A nanobody against a Geomicrobium acetyltransferase: reading the interface one mutant at a time

The target was an acetyltransferase from an unclassified Geomicrobium, possibly one domain of a longer protein. The binder was a nanobody, a single antibody domain that reaches its target mainly through three loops, CDR1, CDR2 and CDR3. All the poses and rankings below came out of a structure prediction model; none was measured at the bench. Residues are numbered sequentially along each chain shown, not by an antibody scheme.

Target sequence: MEEHQARIIAHHTDVLSVVTSLQRLDEHEWRTPVKLGGWTVAEVIAHFIPWDDFVLQKRLPYLFSQHLLPKGPEREGINSRAAERGRCIAQRDIIADFTNIRTNLLQSIQYIHETDWNRPIFIGDTELTVSAYFIGLAEHDRHHLEEIRAVVKLPNR

Starting binder sequence: QVQLVESGGGLVQAGGSLRLSCAASGIESDDVFLAWYRQDPGKQRALVARITYFGFTKYDDSVKGRFTISRDNAKNTVHLQMNSLKPEDTAVYYCNALSLGPFESYWGQGTQVTVSS

Co-folded model of the target and the binder:
Amino acid sequence: MEEHQARIIAHHTDVLSVVTSLQRLDEHEWRTPVKLGGWTVAEVIAHFIPWDDFVLQKRLPYLFSQHLLPKGPEREGINSRAAERGRCIAQRDIIADFTNIRTNLLQSIQYIHETDWNRPIFIGDTELTVSAYFIGLAEHDRHHLEEIRAVVKLPNR
Amino acid sequence: QVQLVESGGGLVQAGGSLRLSCAASGIESDDVFLAWYRQDPGKQRALVARITYFGFTKYDDSVKGRFTISRDNAKNTVHLQMNSLKPEDTAVYYCNALSLGPFESYWGQGTQVTVSS
Repeated sequence: MEEHQARIIAHHTDVLSVVTSLQRLDEHEWRTPVKLGGWTVAEVIAHFIPWDDFVLQKRLPYLFSQHLLPKGPEREGINSRAAERGRCIAQRDIIADFTNIRTNLLQSIQYIHETDWNRPIFIGDTELTVSAYFIGLAEHDRHHLEEIRAVVKLPNR
Repeated sequence: QVQLVESGGGLVQAGGSLRLSCAASGIESDDVFLAWYRQDPGKQRALVARITYFGFTKYDDSVKGRFTISRDNAKNTVHLQMNSLKPEDTAVYYCNALSLGPFESYWGQGTQVTVSS
């Protein structure tokens, strides 16, 4: 298994474990802003769902197509709708939706052939390797989870 | 609106040093790779160095050991420390931010680096 592939698989396995553990939060903790004037824990978790879904549905099937990878949806609109869903939908249901989509994403990542992890992908004028792309997505997860850990108590992982 | 503002370019003698800086605004620091590219006349922009949010770097082979890229995530700034400069390092240097979610690439206006022999 390619070194970056193994690290990315381990990352998503850990994220699934951490987000599942958020079921233990009470309503006050679940609704705690992760920073002043910012999203709550609920809103942070909720915003992962449509982005994971976009990667799963619109990027992964086309990683090695002859066409450029699609640009994502407009950031502020997708995030605003996701945050609203995080405010309106029960904690259990947000965590279940996250878990379902992220599990499917992890399964799809596991099907990327070992030799393809060093392959270039092109989005606009920018070239990245497959590994660099997924490292960047993992770093985004890590940053948000560190913000959550700063305001609520979670098991170390 | 995303804005990248470069500074630190100029004229320097061979063997000298410059530090390029770029401040990014209108974009979250955890969602972007930051980079420096160079452009020679009549050529496409070429990657010089890139840095991820948590500090993984990639360098062009011609600058390894001489240039160091770094970023300050709190200020959303990226720097290129350019040591042991050579005349062939003369180019316009561009700051770049790549937003991984939307896959949007943003560019600064460029800063001239001129290395005299």

In the starting pose, all three loops touched the target. In CDR1, the binder's Asp30 lay against the target's His143, Asp31 formed a salt bridge with Arg75, and Phe33 sat on Leu128, Ala132 and Gly136. In CDR2, the Arg50 side chain hydrogen-bonded to the backbone of Glu127, Thr52 hydrogen-bonded to Glu139, and Tyr53 and Phe54 covered the area around Glu139 and His143. In CDR3, Leu98, Leu100 and Phe103 met a largely greasy surface, Ser99 hydrogen-bonded to Arg75, Pro102 touched Trp51 and Arg75, and Glu104 paired with Lys71.

Each mutant below was built on the best design so far, called the parent. A mutant that ranked better became the new parent; any other was set aside.

1. The first mutant carried G55E + G101D + E104R, one swap in CDR2 and two in CDR3. It ranked far worse than the parent. Glu104 had paired with the target's Lys71, but Arg104 only brushed Thr126. Asp101 gained a salt bridge with Arg75, while Glu55 found no steady partner. Leu98 and Pro102 also lost contacts. Placing a positive arginine where an acid had faced a lysine probably hurt, though the three swaps cannot be separated.

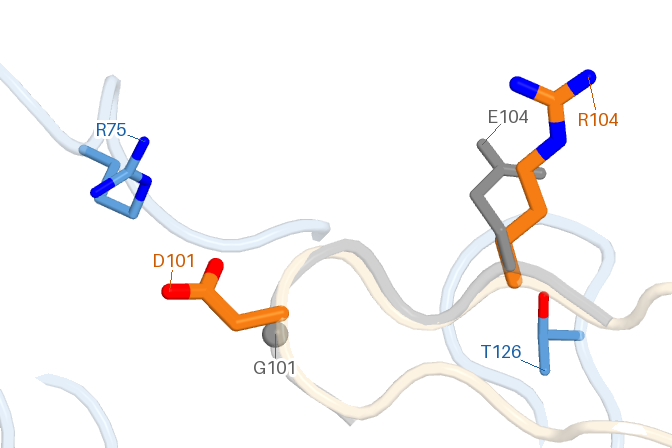
Close-up of G101D and E104R, with the old binder laid onto the new pose and the target's Arg75 and Thr126 drawn; old side chains are gray, new ones orange and target residues blue. Only one of the repeated predictions is pictured each time, with dashes for its possible hydrogen bonds; the description keeps to bonds found in a majority of the models.

2. The next mutant combined D30N + F54N + S105T, one swap in each of CDR1, CDR2 and CDR3. Its predicted affinity fell. Asn30 still lay against His143, and Thr105 gained contact with Ile123 and Thr126. At position 54, however, the phenylalanine had covered Glu139, Arg142 and His143, and asparagine kept only Glu139, along with the backbone hydrogen bond to it. The lost aromatic surface is a likely cause, but Glu104 also lost its salt bridge with Lys71.

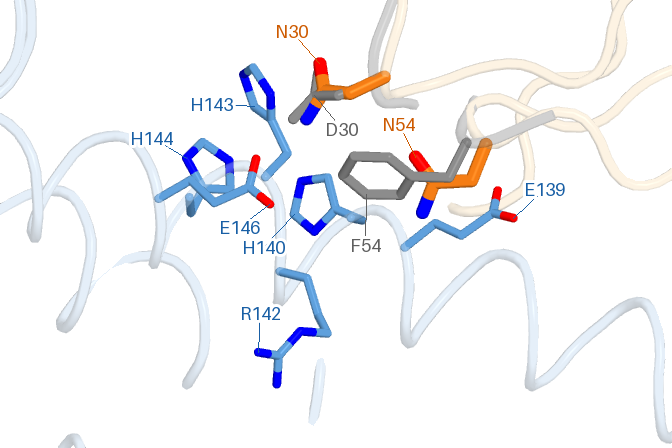
Close-up of D30N and F54N, with the target's Glu139, His140, Arg142, His143, His144 and Glu146 drawn.

3. Here G101L + P102T changed two neighbors in CDR3. The mutant came out ahead in the prediction and became the parent. Gly101 had offered only a backbone hydrogen bond to Arg59; Leu101 kept it and added side-chain contact with Trp51 and His140. Thr102 gave up proline's contacts with Trp51 and Arg75 but held the backbone pairing with Gly72. The new greasy contact at 101 may explain the gain, though the pair was never split.

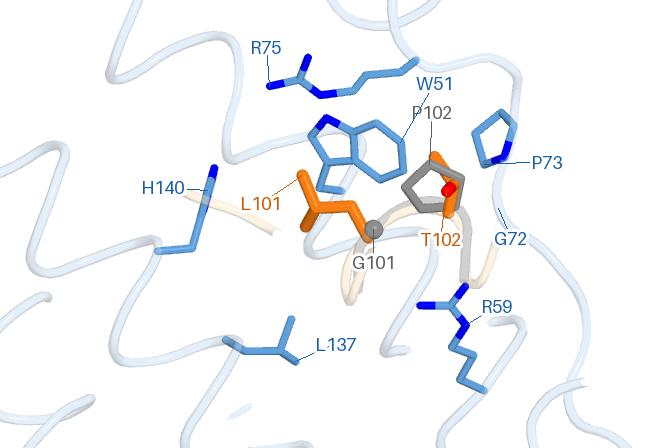
Close-up of G101L and P102T, with the target's Trp51, Arg59, Gly72, Pro73, Arg75, Leu137 and His140 drawn.

4. A single swap in CDR1, D30Y, came next. It was predicted to boost binding, and Tyr30 was carried forward. Aspartate had touched His143 alone, whereas tyrosine lay across His140, His143 and His144. A broad aromatic ring plausibly suits this histidine cluster better than a small acid, and with only one swap made, the credit belongs to position 30.

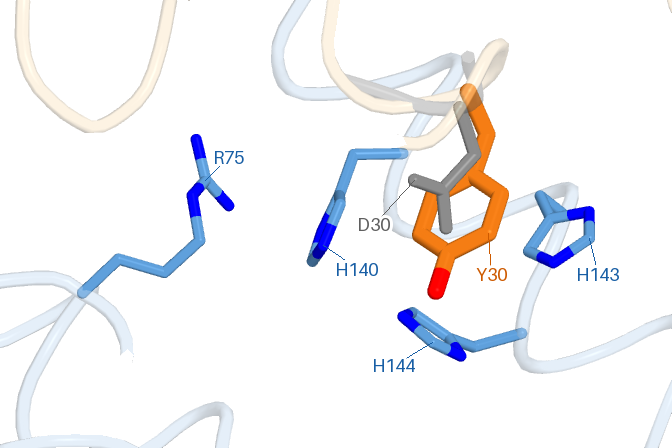
Close-up of D30Y, with the target's Arg75, His140, His143 and His144 drawn.

5. D31E + F103D paired a CDR1 swap with a CDR3 swap. The mutant ranked level with the parent, which stayed. Glu31 kept the salt bridge with Arg75, as expected of a like-charged residue. Phe103 had rested on Arg59, Leu69, Ile123 and Tyr133; Asp103 kept only Ile123 but formed a salt bridge with Arg59. That new charge pairing may have offset the lost greasy contact.

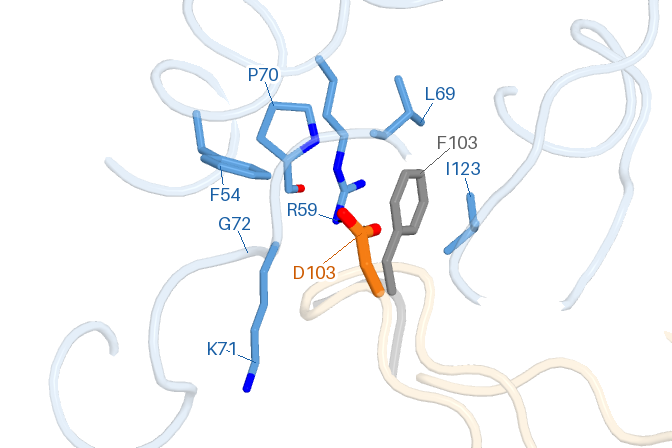
Close-up of F103D, with the target's Leu69, Pro70, Lys71, Gly72, Arg59 and Ile123 drawn, along with the binder's Phe54.

6. F33V + L100Y + S105T touched CDR1 once and CDR3 twice. No real change in predicted affinity followed, and the parent stayed. Val33 only skimmed Leu128, where phenylalanine had also covered Ala132 and Gly136. Tyr100 kept leucine's contacts with Arg59 and Gly136, and Thr105 settled on Ile123 and Thr126. Nearby, the binder's Tyr37 and Arg45 picked up new partners, so losses and gains perhaps balanced.

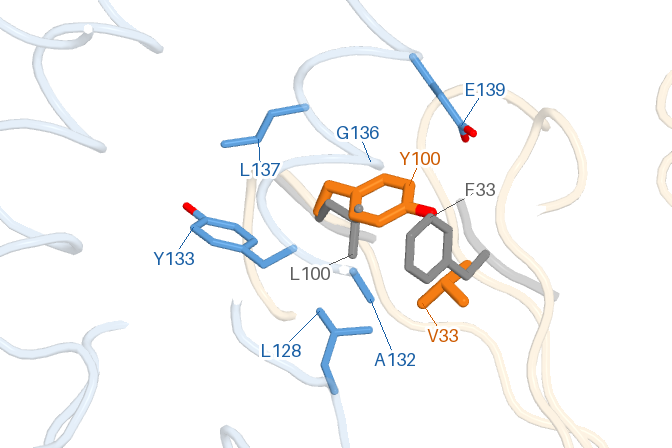
Close-up of F33V and L100Y, with the target's Leu128, Ala132, Tyr133, Gly136, Leu137 and Glu139 drawn.

7. Y30H + D31A + N96Y made two swaps in CDR1 and one in CDR3. The mutant fell far behind in the prediction. His30 still touched His140 and His143 but not His144. Ala31 lost the salt bridge with Arg75 and merely grazed His140. Tyr96 gained contact with Asp125 and Thr126, which evidently did not compensate. Losing the charge opposite Arg75 is the likeliest culprit, but no mutant tested it alone.

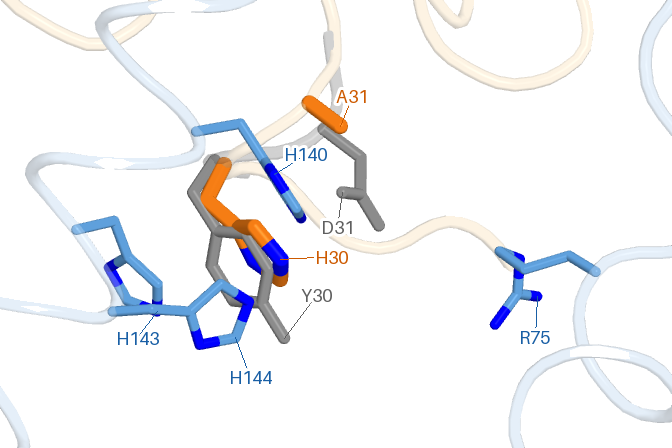
Close-up of Y30H and D31A, with the target's Arg75, His140, His143 and His144 drawn.

8. T52N was a lone swap in CDR2. It ranked far lower than the parent. Thr52 had hydrogen-bonded to the target's Glu139, and the model could not place the asparagine with any confidence. Asparagine is also polar, so the contacts alone do not explain so large a drop; its different size and shape may matter.

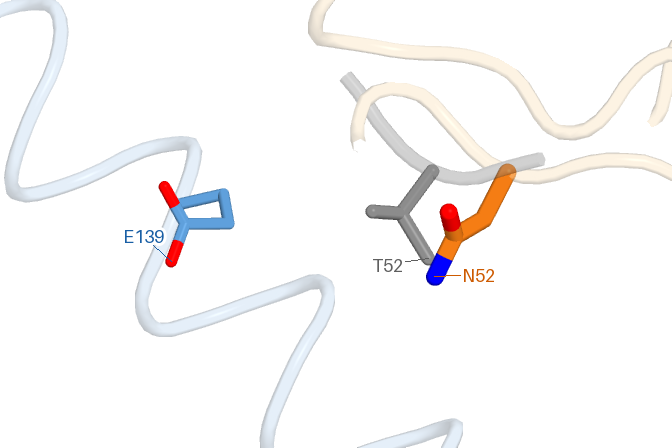
Close-up of T52N, with the target's Glu139 drawn.

9. F54G + L101K + F103Y spread its swaps over CDR2 and CDR3. It was predicted to diminish binding. Gly54 kept the backbone hydrogen bond to Glu139 but, having no side chain, lost the contacts with Glu139 and Arg142. Lys101 reached Trp51, Arg75 and His140, and Tyr103 kept much of phenylalanine's surroundings. Phe33 and Arg50 also lost contacts with the target. The missing ring at 54 is one plausible reason among several.

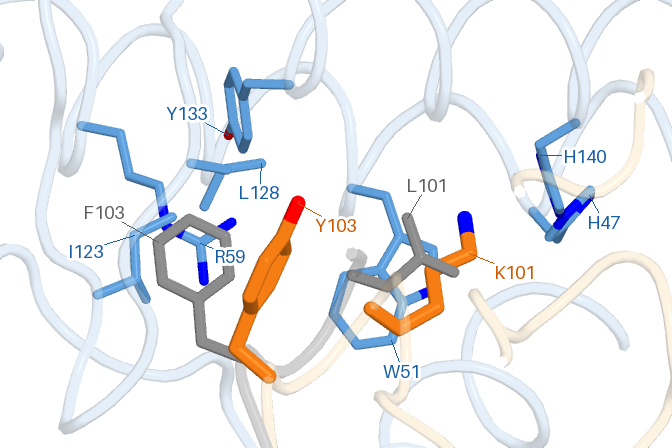
Close-up of L101K and F103Y, with the target's His47, Trp51, Arg59, Ile123, Leu128, Tyr133 and His140 drawn.

10. L100F changed one greasy CDR3 residue into another. Its rank was essentially unchanged, so leucine stayed. Phe100 held the backbone hydrogen bond to Arg59 and the contact with Gly136, then added Leu137 and His140. Meanwhile Glu104 lost its salt bridge with Lys71. The larger ring's extra contact may have been cancelled by that loss.

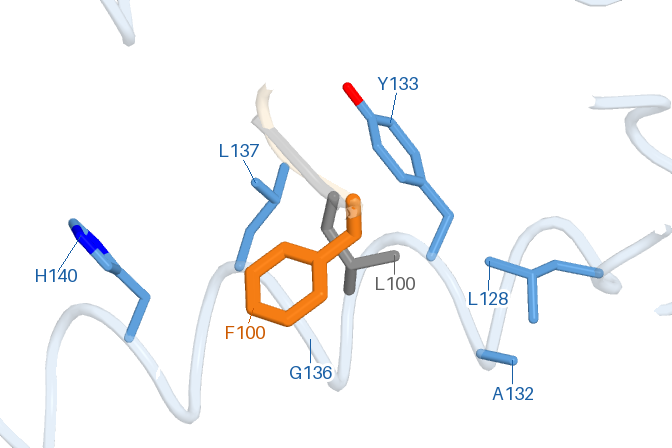
Close-up of L100F, with the target's Leu128, Ala132, Tyr133, Gly136, Leu137 and His140 drawn.

11. L101K was now tried by itself in CDR3. The prediction put it level with the parent, which was kept. Lys101 still lay against Trp51 and His140, kept the backbone hydrogen bond to Arg59, and added side-chain hydrogen bonds to His47 and His140. Lysine has a long, partly greasy chain with a polar tip, which probably lets it stand in for leucine here.

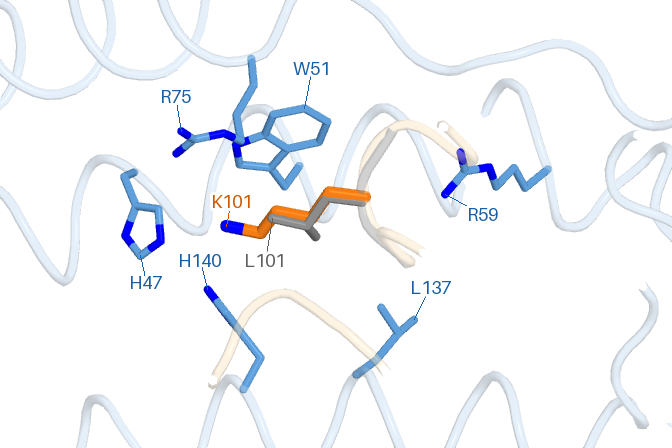
Close-up of L101K, with the target's His47, Trp51, Arg59, Arg75, Leu137 and His140 drawn.

12. F33L + T52A + L100I put one swap in each loop. This mutant ranked lower. Leu33 kept Leu128 but lost Ala132 and Gly136. Ala52, with no hydroxyl, lost the hydrogen bond to Glu139. Ile100 gave up the backbone hydrogen bond to Arg59 while touching Tyr133, Gly136 and Leu137. The missing hydroxyl at 52 is a reasonable suspect, but the blame cannot be divided with certainty.

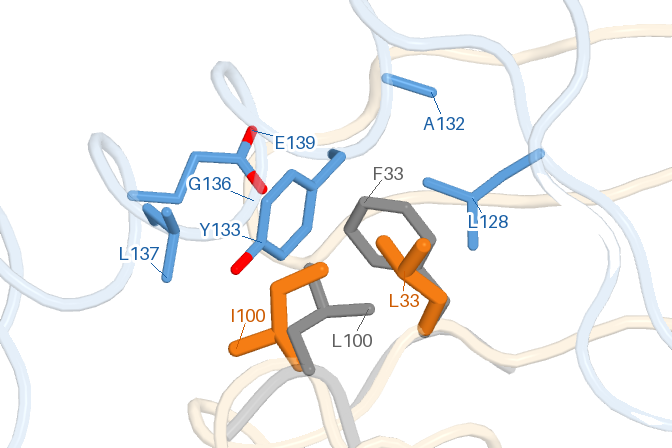
Close-up of F33L and L100I, with the target's Leu128, Ala132, Tyr133, Gly136, Leu137 and Glu139 drawn.

13. L98I + S99D + L100V altered three consecutive CDR3 residues. Predicted affinity rose, and all three swaps passed into the new parent. Asp99 replaced serine's hydrogen bond to Arg75 with a salt bridge. Ile98 moved from Ile123 and Leu128 to Thr126, and Val100 kept Gly136 but not the backbone hydrogen bond to Arg59. The added charge pairing may have helped, though the swaps were not tested apart.

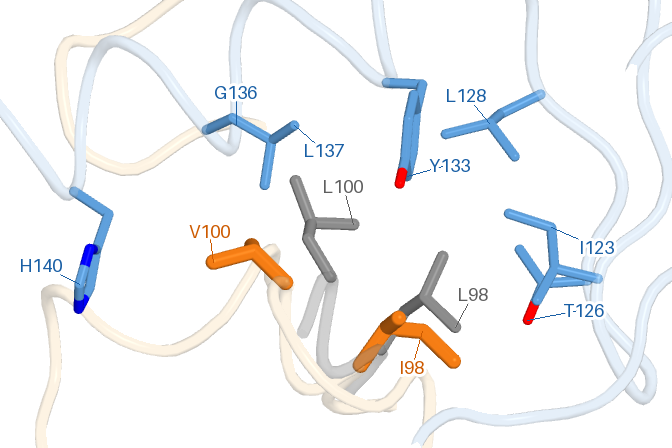
Close-up of L98I and L100V, with the target's Ile123, Thr126, Leu128, Tyr133, Gly136, Leu137 and His140 drawn.

14. Y53N + F103W joined a CDR2 swap to one in CDR3. The mutant came out behind. Trp103 touched the same four residues as phenylalanine: Ile123, Thr126, Leu128 and Tyr133. Asn53 kept the backbone hydrogen bond to Glu139 but lost both the hydrogen bond and the ring contact with His143. That loss makes position 53 the likelier cause, without clearing 103.

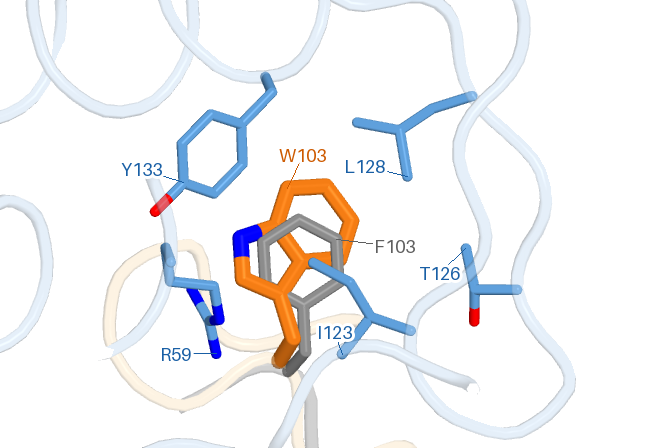
Close-up of F103W, with the target's Arg59, Ile123, Thr126, Leu128 and Tyr133 drawn.

15. I98W placed a much larger side chain in CDR3. It ranked worse than the parent. Trp98 actually touched more of the target, reaching Ile123, Thr126 and Leu128, where isoleucine had touched only Thr126. But Phe103 lost its contacts with Thr126 and Leu128, and Thr102 lost Gly72. The bulky ring probably crowded out its neighbors.

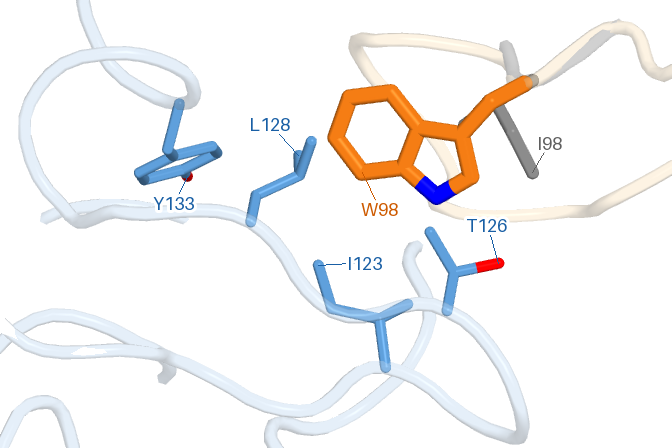
Close-up of I98W, with the target's Ile123, Thr126, Leu128 and Tyr133 drawn.

16. Y53W + L101F enlarged one residue in CDR2 and one in CDR3. Predicted affinity fell. Trp53 still covered His143 and added Glu139, but lost tyrosine's hydrogen bond to His143. Phe101 kept Trp51 and His140 and gained Leu137. Greater contact did not help overall; the lost hydrogen bond may be why, though Phe101 could share the blame.

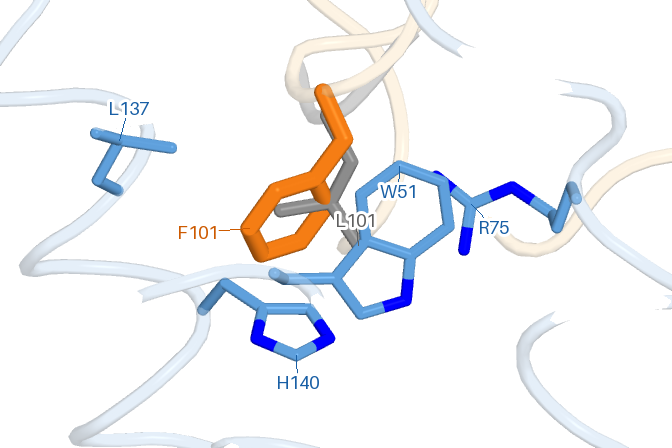
Close-up of L101F, with the target's Trp51, Arg75, Leu137 and His140 drawn.

17. Y53S cut the same CDR2 residue down to a small polar one. Alone, it was predicted to diminish binding. Ser53 only grazed Gly136 and Glu139, losing the backbone hydrogen bond to Glu139 and everything tyrosine had shared with His143. Serine keeps a hydroxyl but has no ring, and is probably too short to fill the space.

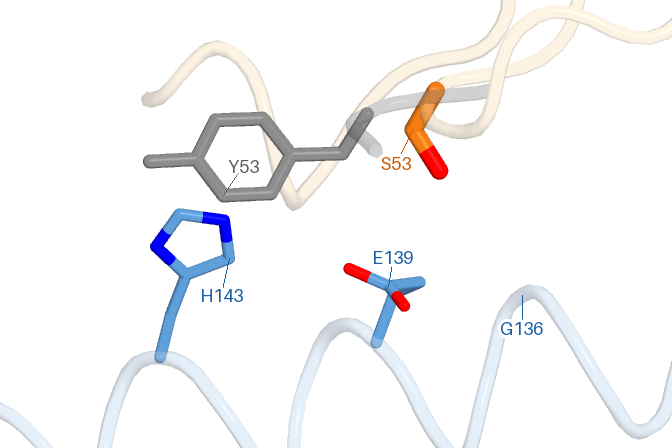
Close-up of Y53S, with the target's Gly136, Glu139 and His143 drawn.

18. G55D added an acid to CDR2. It ranked about even with the parent, and glycine stayed. Both Gly55 and Asp55 touched Glu139 only marginally, so there was little contact to win or lose, which probably explains the flat result.

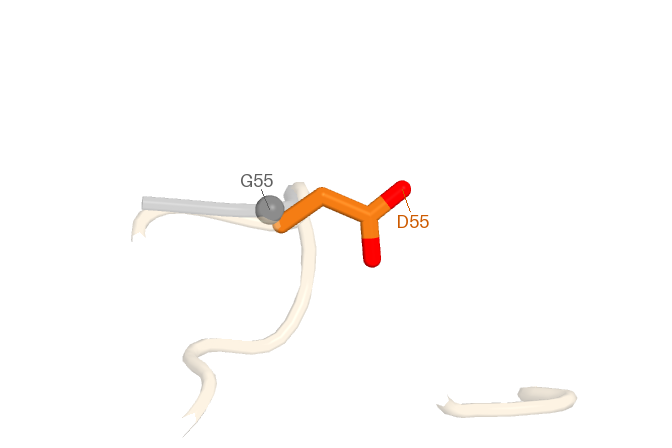
Close-up of G55D, where no target residue is close enough to be drawn.

The best design was therefore the parent left by trial 13, carrying D30Y, L98I, S99D, L100V, G101L and P102T. It ranked far better than the starting binder, and its predicted interface was confident.

Final binder sequence: QVQLVESGGGLVQAGGSLRLSCAASGIESYDVFLAWYRQDPGKQRALVARITYFGFTKYDDSVKGRFTISRDNAKNTVHLQMNSLKPEDTAVYYCNAIDVLTFESYWGQGTQVTVSS

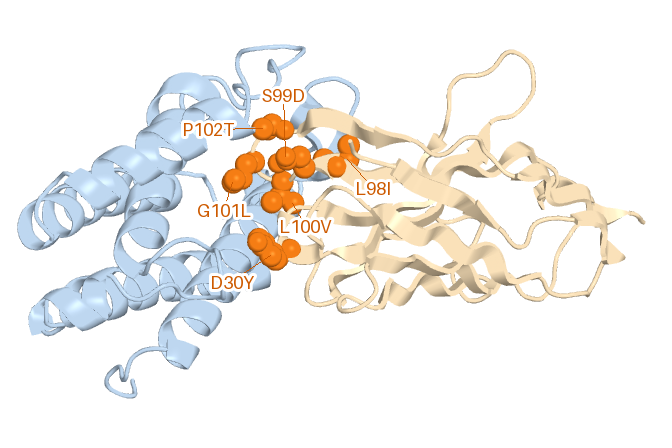
The whole final complex, with the target in pale blue, the binder in pale orange, and the side chains that differ from the start as orange spheres.

What does this target want from a binder? The predictions favor a broad aromatic at 30, over the target's histidines: tyrosine beat aspartate in a clean comparison. They favor an acid at 31 facing Arg75, since glutamate was tolerated and alanine appeared in a heavy loser, though both had company. Aspartate at 99, facing the same arginine, arrived with a winning trio.

CDR2 appears the least forgiving. Thr52 is best kept: asparagine alone ranked far worse, and alanine appeared in another loser. Tyr53 is best kept too, since serine alone ranked worse and asparagine and tryptophan both sat in losing mutants. Phe54 probably matters, but its replacements were never tested alone. Position 55 has little to offer.

In CDR3, a moderate greasy residue suits 98, where tryptophan was too much. Position 100 tolerated phenylalanine, and 101 accepted leucine or lysine. At 103 the picture is unsettled: phenylalanine remained, yet aspartate was tolerated beside D31E. An acid at 104 fits Lys71, although losing that pairing was not always costly. Above all, avoid trading a well-placed partner for sheer size: more contact did not reliably mean a better predicted binder.